Engineer: The target is an HPr family phosphocarrier protein from Marinococcus, or possibly one domain of it. The site lies mainly on its strands, with adjoining loops and a little helix.

The target sequence is: MREVIVNIDSKQTISELSNLLQPFKAEVYLRKASEGNVQEINLKSFLGLVSTRLENGERVYLLAEGEDKEKALDAVEEYLS

The starting binder is an antibody Fv: VH: QVQLQQSGADLVRPGASVKLSCTASGFIYTNLIMHWVKQRPEQGLEWIGRINVQSGYTKYAPKFQDKATLTADTSSNTAYLQLSSLTSEDTAVYYCGRSGNGESWGQGTTLTVSS VL: DIVMTQSQKLMSTSVGDRVSITCKASQIVDPWLAWYQQKPGQSPKPLIYLASKRFTGVPDRFTGSGSGTDFTLTINNVQSDDLADYFCLQNYELQSTFGAGTKLELK

Here is the predicted structure of the unmutated complex.
Amino acid sequence: MREVIVNIDSKQTISELSNLLQPFKAEVYLRKASEGNVQEINLKSFLGLVSTRLENGERVYLLAEGEDKEKALDAVEEYLS
Amino acid sequence: QVQLQQSGADLVRPGASVKLSCTASGFIYTNLIMHWVKQRPEQGLEWIGRINVQSGYTKYAPKFQDKATLTADTSSNTAYLQLSSLTSEDTAVYYCGRSGNGESWGQGTTLTVSS
Amino acid sequence: DIVMTQSQKLMSTSVGDRVSITCKASQIVDPWLAWYQQKPGQSPKPLIYLASKRFTGVPDRFTGSGSGTDFTLTINNVQSDDLADYFCLQNYELQSTFGAGTKLELK
């Protein structure tokens, strides 16, 4: 699991993560605290991403499963940092 | 506000299979993770596995990999737990629980395996 | 597998007391530690997430603390309604594991 403080510029969108992750076989999830519970988002799901609000400065946690999980996590962490 | 309704109690014979259901209402399913938990009489909780309802991806506890199969039907908002080759060790209450967009638990389904 | 150990199986208390229930993980899981309450004949109810945050609707007399491998659920000013089983859960990875539970009963 990796911890990231969201820091994306105005030209990036969170929904582009689904396109970024398509070459990877790993399942990749983002977790964040949300008003008395935890949200968990499948980062390969465009619909999941567009329904989720992420703001700069938010603390999020990344986890993955699959043979290429470390490379997938590297790509997401770089995109969100 | 999100409710999970589980299928009713079931009595089955050893060696059979059973399919328990958990139907969700009142939420957006794009972030639905459904968990399944076993509780034998007077015992603790055992995590069986989880399913991402939208992708179908599953993760199982090693103990349950050859016992349990998780599936989902997005059109009916229903997750399923199939248990195979039933023995008396499978007699328990089975709970479904959701995560991903809030947390809630079903009422439990009592499964009795008896000859 | 990550093993969750609740060394206290049964604890006796009185209304108004302060009680601490412990949970130890076989590896570092912080902050991905949750606490659940279960009363007889009922489904588990969520209490604590991220080791120390209360789920919506949980009274503030329930507090979670700890880090690394060592976690504590503290119940201040115990009420008769708090007599239940308490389970810790790690969700540090996709596979979760429960502790064996701690039963809280009235003296």
């Amino acid at each position: 699991m990796r911890e990231v403080i969201v820091n994306i510029d105005s030209k990036q969108t969170i929904s582009e993560l689904s396109n970024l992750l398509q070459p990877f076989k790993a399942e990749v999830y983002l977790r964040k605290a949300s008003e008395g519970n935890v949200q968990e988002i499948n980062l390969k799901s465009f619909l999941g991403l567009v329904s989720t609000r992420l703001e700069n400065g938010e603390r999020v946690y990344l986890l993955a499963e699959g043979e290429d999980k470390e490379k997938a996590l590297d790509a997401v962490e770089e995109y969100l940092s | 506000q999100v409710q999970l309704q589980q299928s009713g109690a079931d009595l089955v014979r050893p060696g059979a299979s059973v399919k328990l259901s958990c139907t969700a209402s009142g939420f957006i399913y794009t972030n639905l993770i459904m968990h399944w938990v076993k509780q034998r009489p007077e015992q603790g909780l055992e995590w069986i596995g989880r399913i991402n309802v939208q992708s179908g991806y599953t993760k199982y506890a090693p103990k349950f990999q050859d016992k349990a199969t998780l599936t989902a039907d997005t059109s009916s908002n229903t997750a399923y737990l199939q248990l195979s080759s039933l023995t008396s060790e499978d007699t328990a209450v089975y709970y479904c629980g959701r995560s991903g967009n809030g947390e809630s638990w079903g009422q439990g389904t009592t499964l009795t395996v008896s000859s | 597998d990550i093993v969750m150990t609740q060394s206290q199986k049964l604890m006796s208390t009185s209304v108004g007391d302060r009680v601490s229930i412990t949970c130890k993980a076989s590896q570092i899981v912080d902050p991905w530690l949750a606490w659940y309450q279960q009363k007889p004949g009922q489904s588990p109810k969520p209490l604590i997430y991220l080791a120390s945050k209360r789920f919506t609707g949980v009274p503030d007399r329930f507090t979670g603390s700890g880090s690394g491998t060592d976690f504590t659920l503290t119940i201040n000013n115990v009420q008769s309604d708090d007599l239940a089983d308490y389970f810790c859960l790690q969700n540090y990875e996709l596979q979760s594991t429960f502790g064996a539970g701690t039963k809280l009963e009235l003296k």

Analyst: Every structure and binding effect here is a computer prediction, with nothing measured. H: and L: mark the binder's heavy and light chains, and residues without a prefix belong to the target. Numbering runs sequentially along each chain.

Engineer: Each candidate is compared with the template, the best design so far. Does H:K59→D + H:G100→K make the starting binder stickier?

Analyst: No, it is predicted to be far less sticky. In the template, H:K59 in CDR-H2 forms a salt bridge with E65, and H:G100 in CDR-H3 makes a backbone-to-backbone hydrogen bond with E40. Aspartate could repel E65 and lysine could crowd the backbone pairing, but the candidate cannot be placed reliably, so both ideas are conjecture. The template stays.

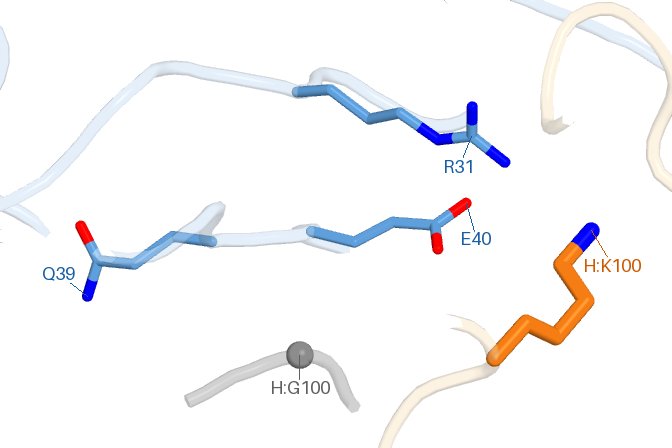
H:G100→K laid onto the earlier design's pose, with the old residue gray, the new side chain orange and target residues R31, Q39 and E40 blue. These views use one predicted model apiece and draw its polar contacts as dashes; the text goes by what most predictions agree on, which may be fewer bonds.

Engineer: True or false: L:P31→L + L:W32→F makes it a weaker binder.

Analyst: False; predicted binding barely shifts, and neither change is kept. In CDR-L1, leucine gives up the proline's contact with Y61. Phenylalanine still rests against M1 and Y61 but lacks the tryptophan's reach to R31 and V38. A smaller aromatic ring may suffice, perhaps helped by a new hydrogen bond from H:Q54 to S45.

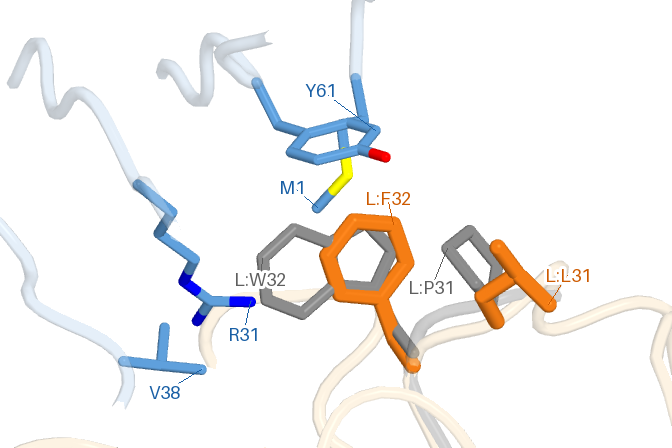
L:P31→L + L:W32→F beside target residues M1, R31, V38 and Y61.

Engineer: After L:L50→R + L:Y92→D, does the binder attach better?

Analyst: No, it attaches less well in the model, so the template stands. Arginine in CDR-L2 keeps the leucine's contact with A33 but trades packing against V38 for a hydrogen bond to Y61. In CDR-L3, aspartate only grazes M1, where tyrosine lies against it. Charged groups may suit these nonpolar neighbours poorly, though the two effects cannot be separated.

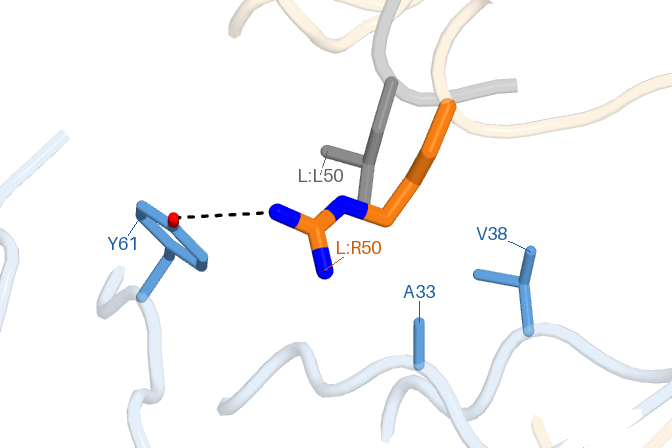
L:L50→R with target residues A33, V38 and Y61.

Engineer: Describe how H:Y57→F + H:N101→D binds compared with the template.

Analyst: It is predicted to bind more tightly and becomes the template. Without its hydroxyl, the CDR-H2 ring still lies against E27 and E65. The CDR-H3 aspartate skims N37, V38 and Q39, where asparagine skims only Q39. H:I33 gains packing against E40 while some light-chain contacts drop away, so the contacts offer no clear explanation.

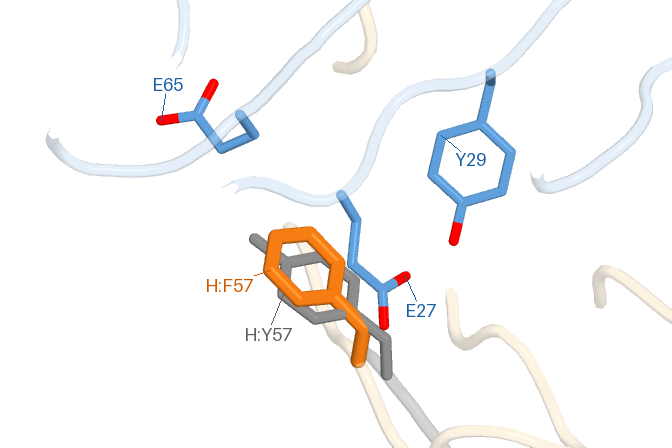
H:Y57→F with target residues E27, Y29 and E65.

Engineer: Where does H:I33→Y + H:S55→F stand relative to that template?

Analyst: Far behind in predicted binding, so it is dropped. Tyrosine in CDR-H1 adds a hydrogen bond to the E40 backbone but loses the isoleucine's contact with Y29. Phenylalanine in CDR-H2 meets L47 at the cost of the serine's hydrogen bond to E27. The backbone bond between H:G100 and E40 also disappears, suggesting that the added bulk disturbs the fit nearby.

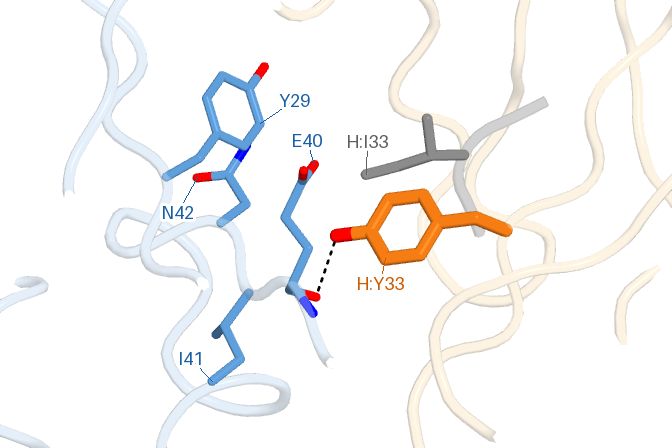
H:I33→Y among target residues Y29, E40, I41 and N42.

Engineer: Does L:L94→F make the binder stickier?

Analyst: Yes, stickier by prediction, and the change is carried forward. Leucine at this CDR-L3 position touches L63 and E65; phenylalanine keeps both and extends to Y29 and A64. The broader ring probably covers this patch of strand surface more fully. Next door, L:E93 gains a backbone hydrogen bond to R31.

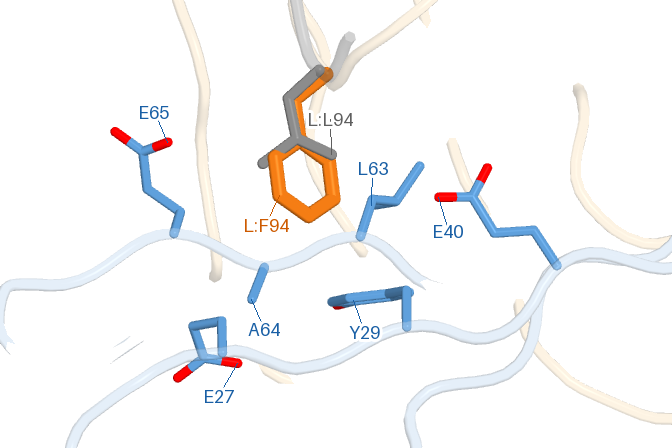
L:L94→F with target residues including Y29, L63, A64 and E65.

Engineer: True or false: L:W32→G + L:N91→W weakens binding.

Analyst: True, computed binding becomes far weaker, and the template stays. L:W32 spans M1, R31, V38 and Y61, whereas glycine scarcely reaches M1. The new tryptophan in CDR-L3 retains the asparagine's backbone bond to R31 and also leans against that residue. Stripping away the CDR-L1 ring is the likelier cause, although the bulk of L:W91 may contribute.

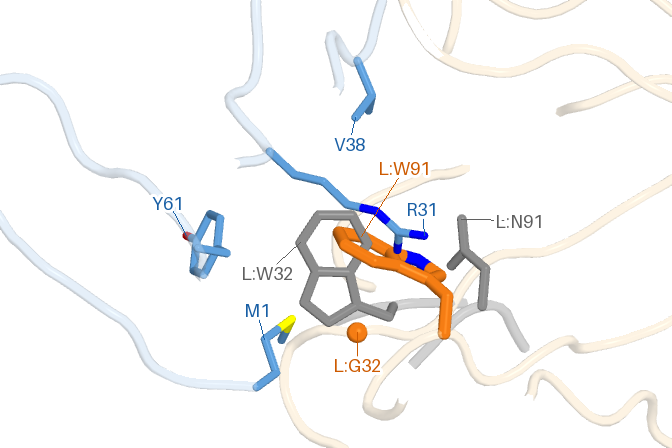
L:W32→G + L:N91→W near target residues M1, R31, V38 and Y61.

Engineer: With L:N91→M alone, does it attach better?

Analyst: No, it is expected to attach about as before, so asparagine remains. Both residues bond to R31 through their backbone, which plausibly explains why a nonpolar side chain can replace the amide with little effect.

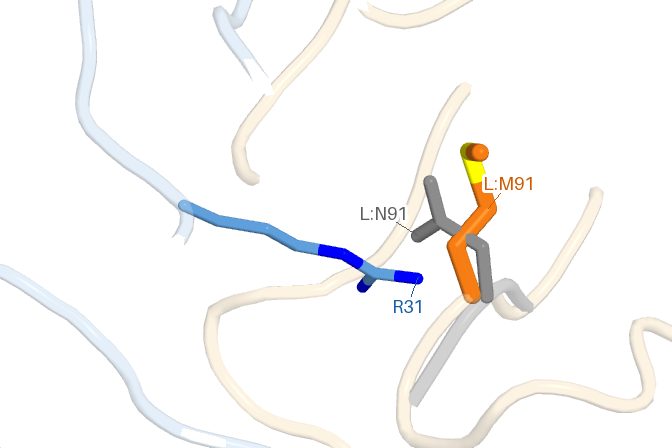
L:N91→M beside target residue R31.

Engineer: How does H:R50→A bind compared with the template?

Analyst: Much more weakly in the prediction, so arginine stays. This CDR-H2 residue forms a salt bridge with E40, despite sitting near the positive R31. Alanine makes no lasting contact, and H:N31 and H:I33 also lose their hold on E40, while H:N52 loses its bond to Y29. The salt bridge appears to outweigh any repulsion and may help position the neighbouring residues.

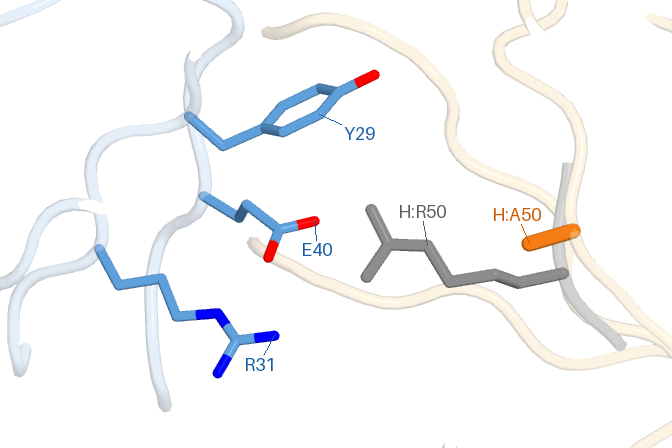
H:R50→A with target residues Y29, R31 and E40.

Engineer: Where does H:G100→S + L:Q95→I stand?

Analyst: Ahead in predicted binding, making it the new template. Serine preserves the glycine's backbone pairing with E40, and neither glutamine nor isoleucine at the CDR-L3 position steadily touches the target. Elsewhere, H:I33 gains packing against Y29 and L:E93 bonds to the M1 backbone. The benefit may come indirectly through loop shape, and neither change can take sole credit.

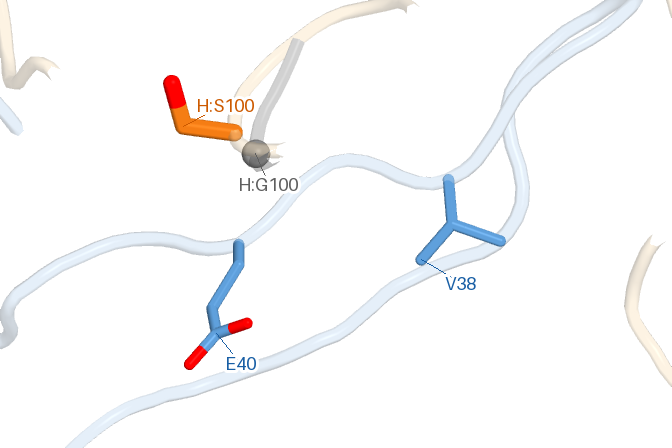
H:G100→S beside target residues V38 and E40.

Engineer: Does H:N52→D + L:N91→F make it stickier?

Analyst: No, it is modelled as about equally sticky and is not adopted. Aspartate in CDR-H2 keeps the asparagine's hydrogen bond to Y29 and adds another to N42. Phenylalanine maintains the backbone bond to R31, while L:W32 slips off V38. These gains and losses may be minor or may cancel.

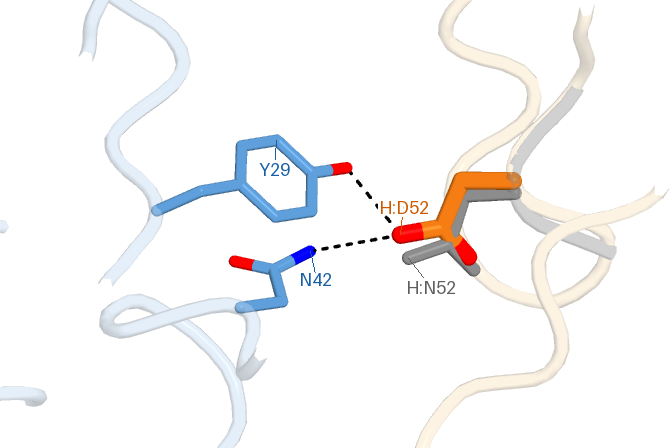
H:N52→D with target residues Y29 and N42.

Engineer: True or false: H:N52→D + L:L33→V gives a weaker binder.

Analyst: False; computed binding hardly moves, and the template holds. Aspartate again bonds to Y29 and N42, and here also presses against Y29. Neither leucine nor valine at the CDR-L1 position engages the target. Even a new backbone bond between H:G102 and V38 brings no evident benefit.

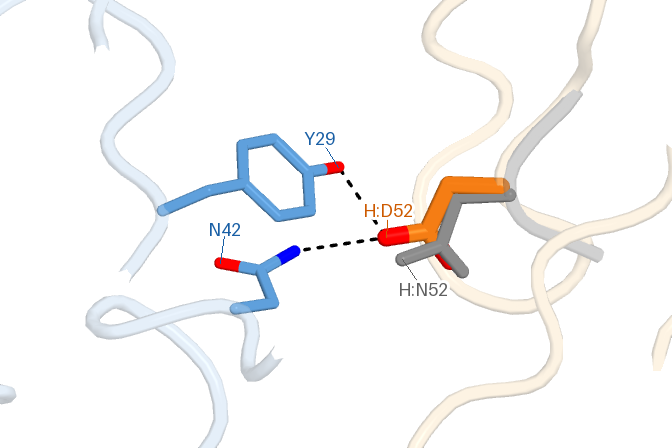
H:N52→D in this candidate, beside target residues Y29 and N42.

Engineer: After H:Y29→F + L:Y92→D, does it attach better?

Analyst: No, it is predicted to attach less well, and both changes are discarded. Neither ring at the CDR-H1 position makes a stable contact, while aspartate again forfeits the packing of L:Y92 against M1. Both candidates carrying L:Y92→D fall behind, which suggests that methionine favors a ring beside it, though that change never appears alone.

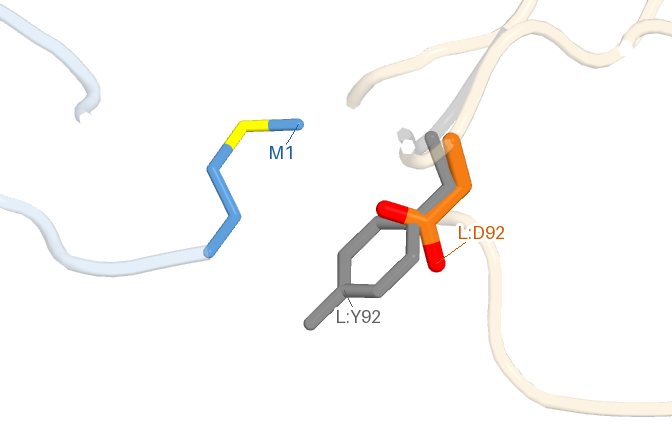
L:Y92→D beside target residue M1.

Engineer: Describe how H:N52→D + H:D101→T compares with the template.

Analyst: In the model it binds much as the template does, so nothing is carried forward. H:D52 adds its bond to N42, but H:N31 lets go of the E40 backbone. Threonine merely brushes V38, replacing an aspartate that is itself marginal to the interface, so a negative charge there seems dispensable in this pairing.

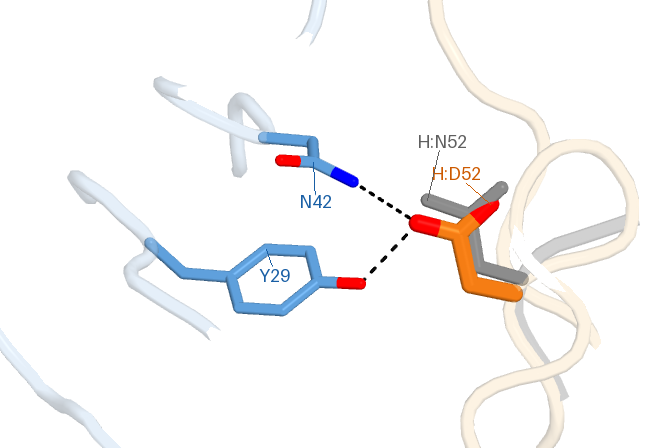
H:N52→D near target residues Y29 and N42.

Engineer: Where does H:Y29→A + L:F94→L stand?

Analyst: Far behind the template in computed binding, so it is set aside. Leucine retains L63 and E65 but gives up Y29 and A64, and L:E93 loses its bonds to M1 and R31. That fits the earlier gain from phenylalanine alone. Alanine only skirts S51, but removing the H:Y29 ring could also unsettle CDR-H1.

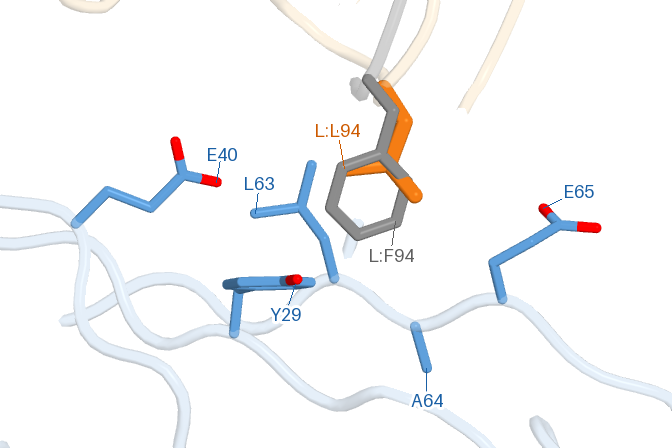
L:F94→L with target residues including Y29, L63, A64 and E65.

Engineer: How does H:N52→D + H:S99→G bind by comparison?

Analyst: About as the template does, by prediction, and neither change is kept. Glycine removes the serine's faint contact with V38 in CDR-H3. Aspartate reaches N42 once more, while H:N31 and H:I33 lose contact with E40. With each partner change, the extra hydrogen bond from H:D52 yields no net gain.

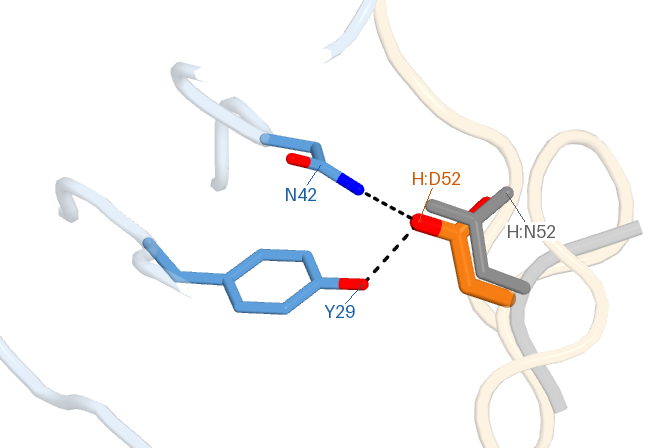
H:N52→D shown against target residues Y29 and N42.

Engineer: How does binding shift, if at all, with L:T56→D?

Analyst: It shows no real predicted shift, so threonine stays. Both residues sit at the fringe in CDR-L2, just within reach of E35 and G36. The added charge is probably too loosely engaged to matter.

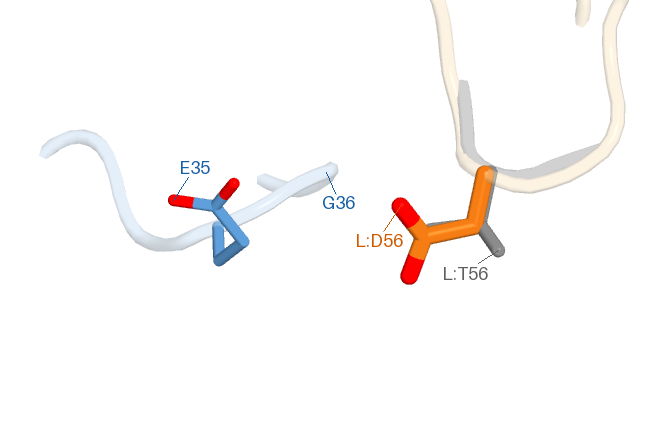
L:T56→D near target residues E35 and G36.

Engineer: Which design comes out best overall?

Analyst: The one carrying H:Y57→F + H:G100→S + H:N101→D + L:L94→F + L:Q95→I. It is predicted to bind far better than the start, with a confidently modelled interface.

Its sequence is: VH: QVQLQQSGADLVRPGASVKLSCTASGFIYTNLIMHWVKQRPEQGLEWIGRINVQSGFTKYAPKFQDKATLTADTSSNTAYLQLSSLTSEDTAVYYCGRSSDGESWGQGTTLTVSS VL: DIVMTQSQKLMSTSVGDRVSITCKASQIVDPWLAWYQQKPGQSPKPLIYLASKRFTGVPDRFTGSGSGTDFTLTINNVQSDDLADYFCLQNYEFISTFGAGTKLELK

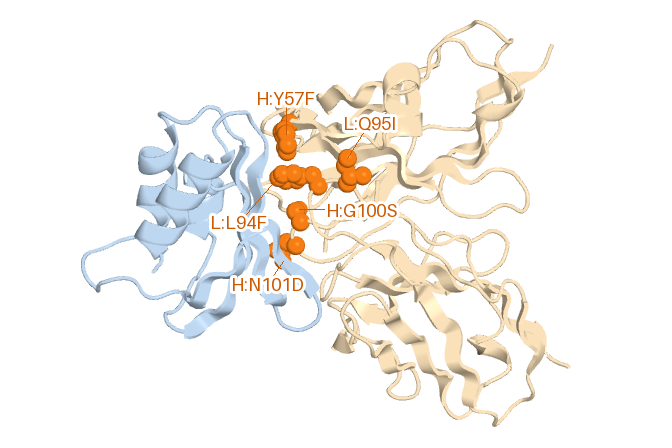
The whole final complex, with the target pale blue, the binder pale orange and side chains that differ from the start as orange spheres.

Engineer: What does this target want from a binder?

Analyst: The predictions favor positive partners for its glutamates: H:R50 for E40 and, less certainly, H:K59 for E65. They also favor aromatic cover, most clearly L:F94 over Y29, L63, A64 and E65. Paired changes point to keeping rings at L:W32, where phenylalanine seems tolerated, and at L:Y92 beside M1. H:F57 lies across E27, Y29 and E65, while L:Y49 and the nonpolar L:L50 hold the region around V38.

A small residue such as H:S100 suits the backbone pairing with E40, whereas L:N91 bonds through its backbone and accepts larger side chains. The predictions argue against removing the salt bridges, replacing contact rings with tiny or acidic residues, and enlarging H:I33 and H:S55 together. An added hydrogen bond is not enough reason to expect tighter binding.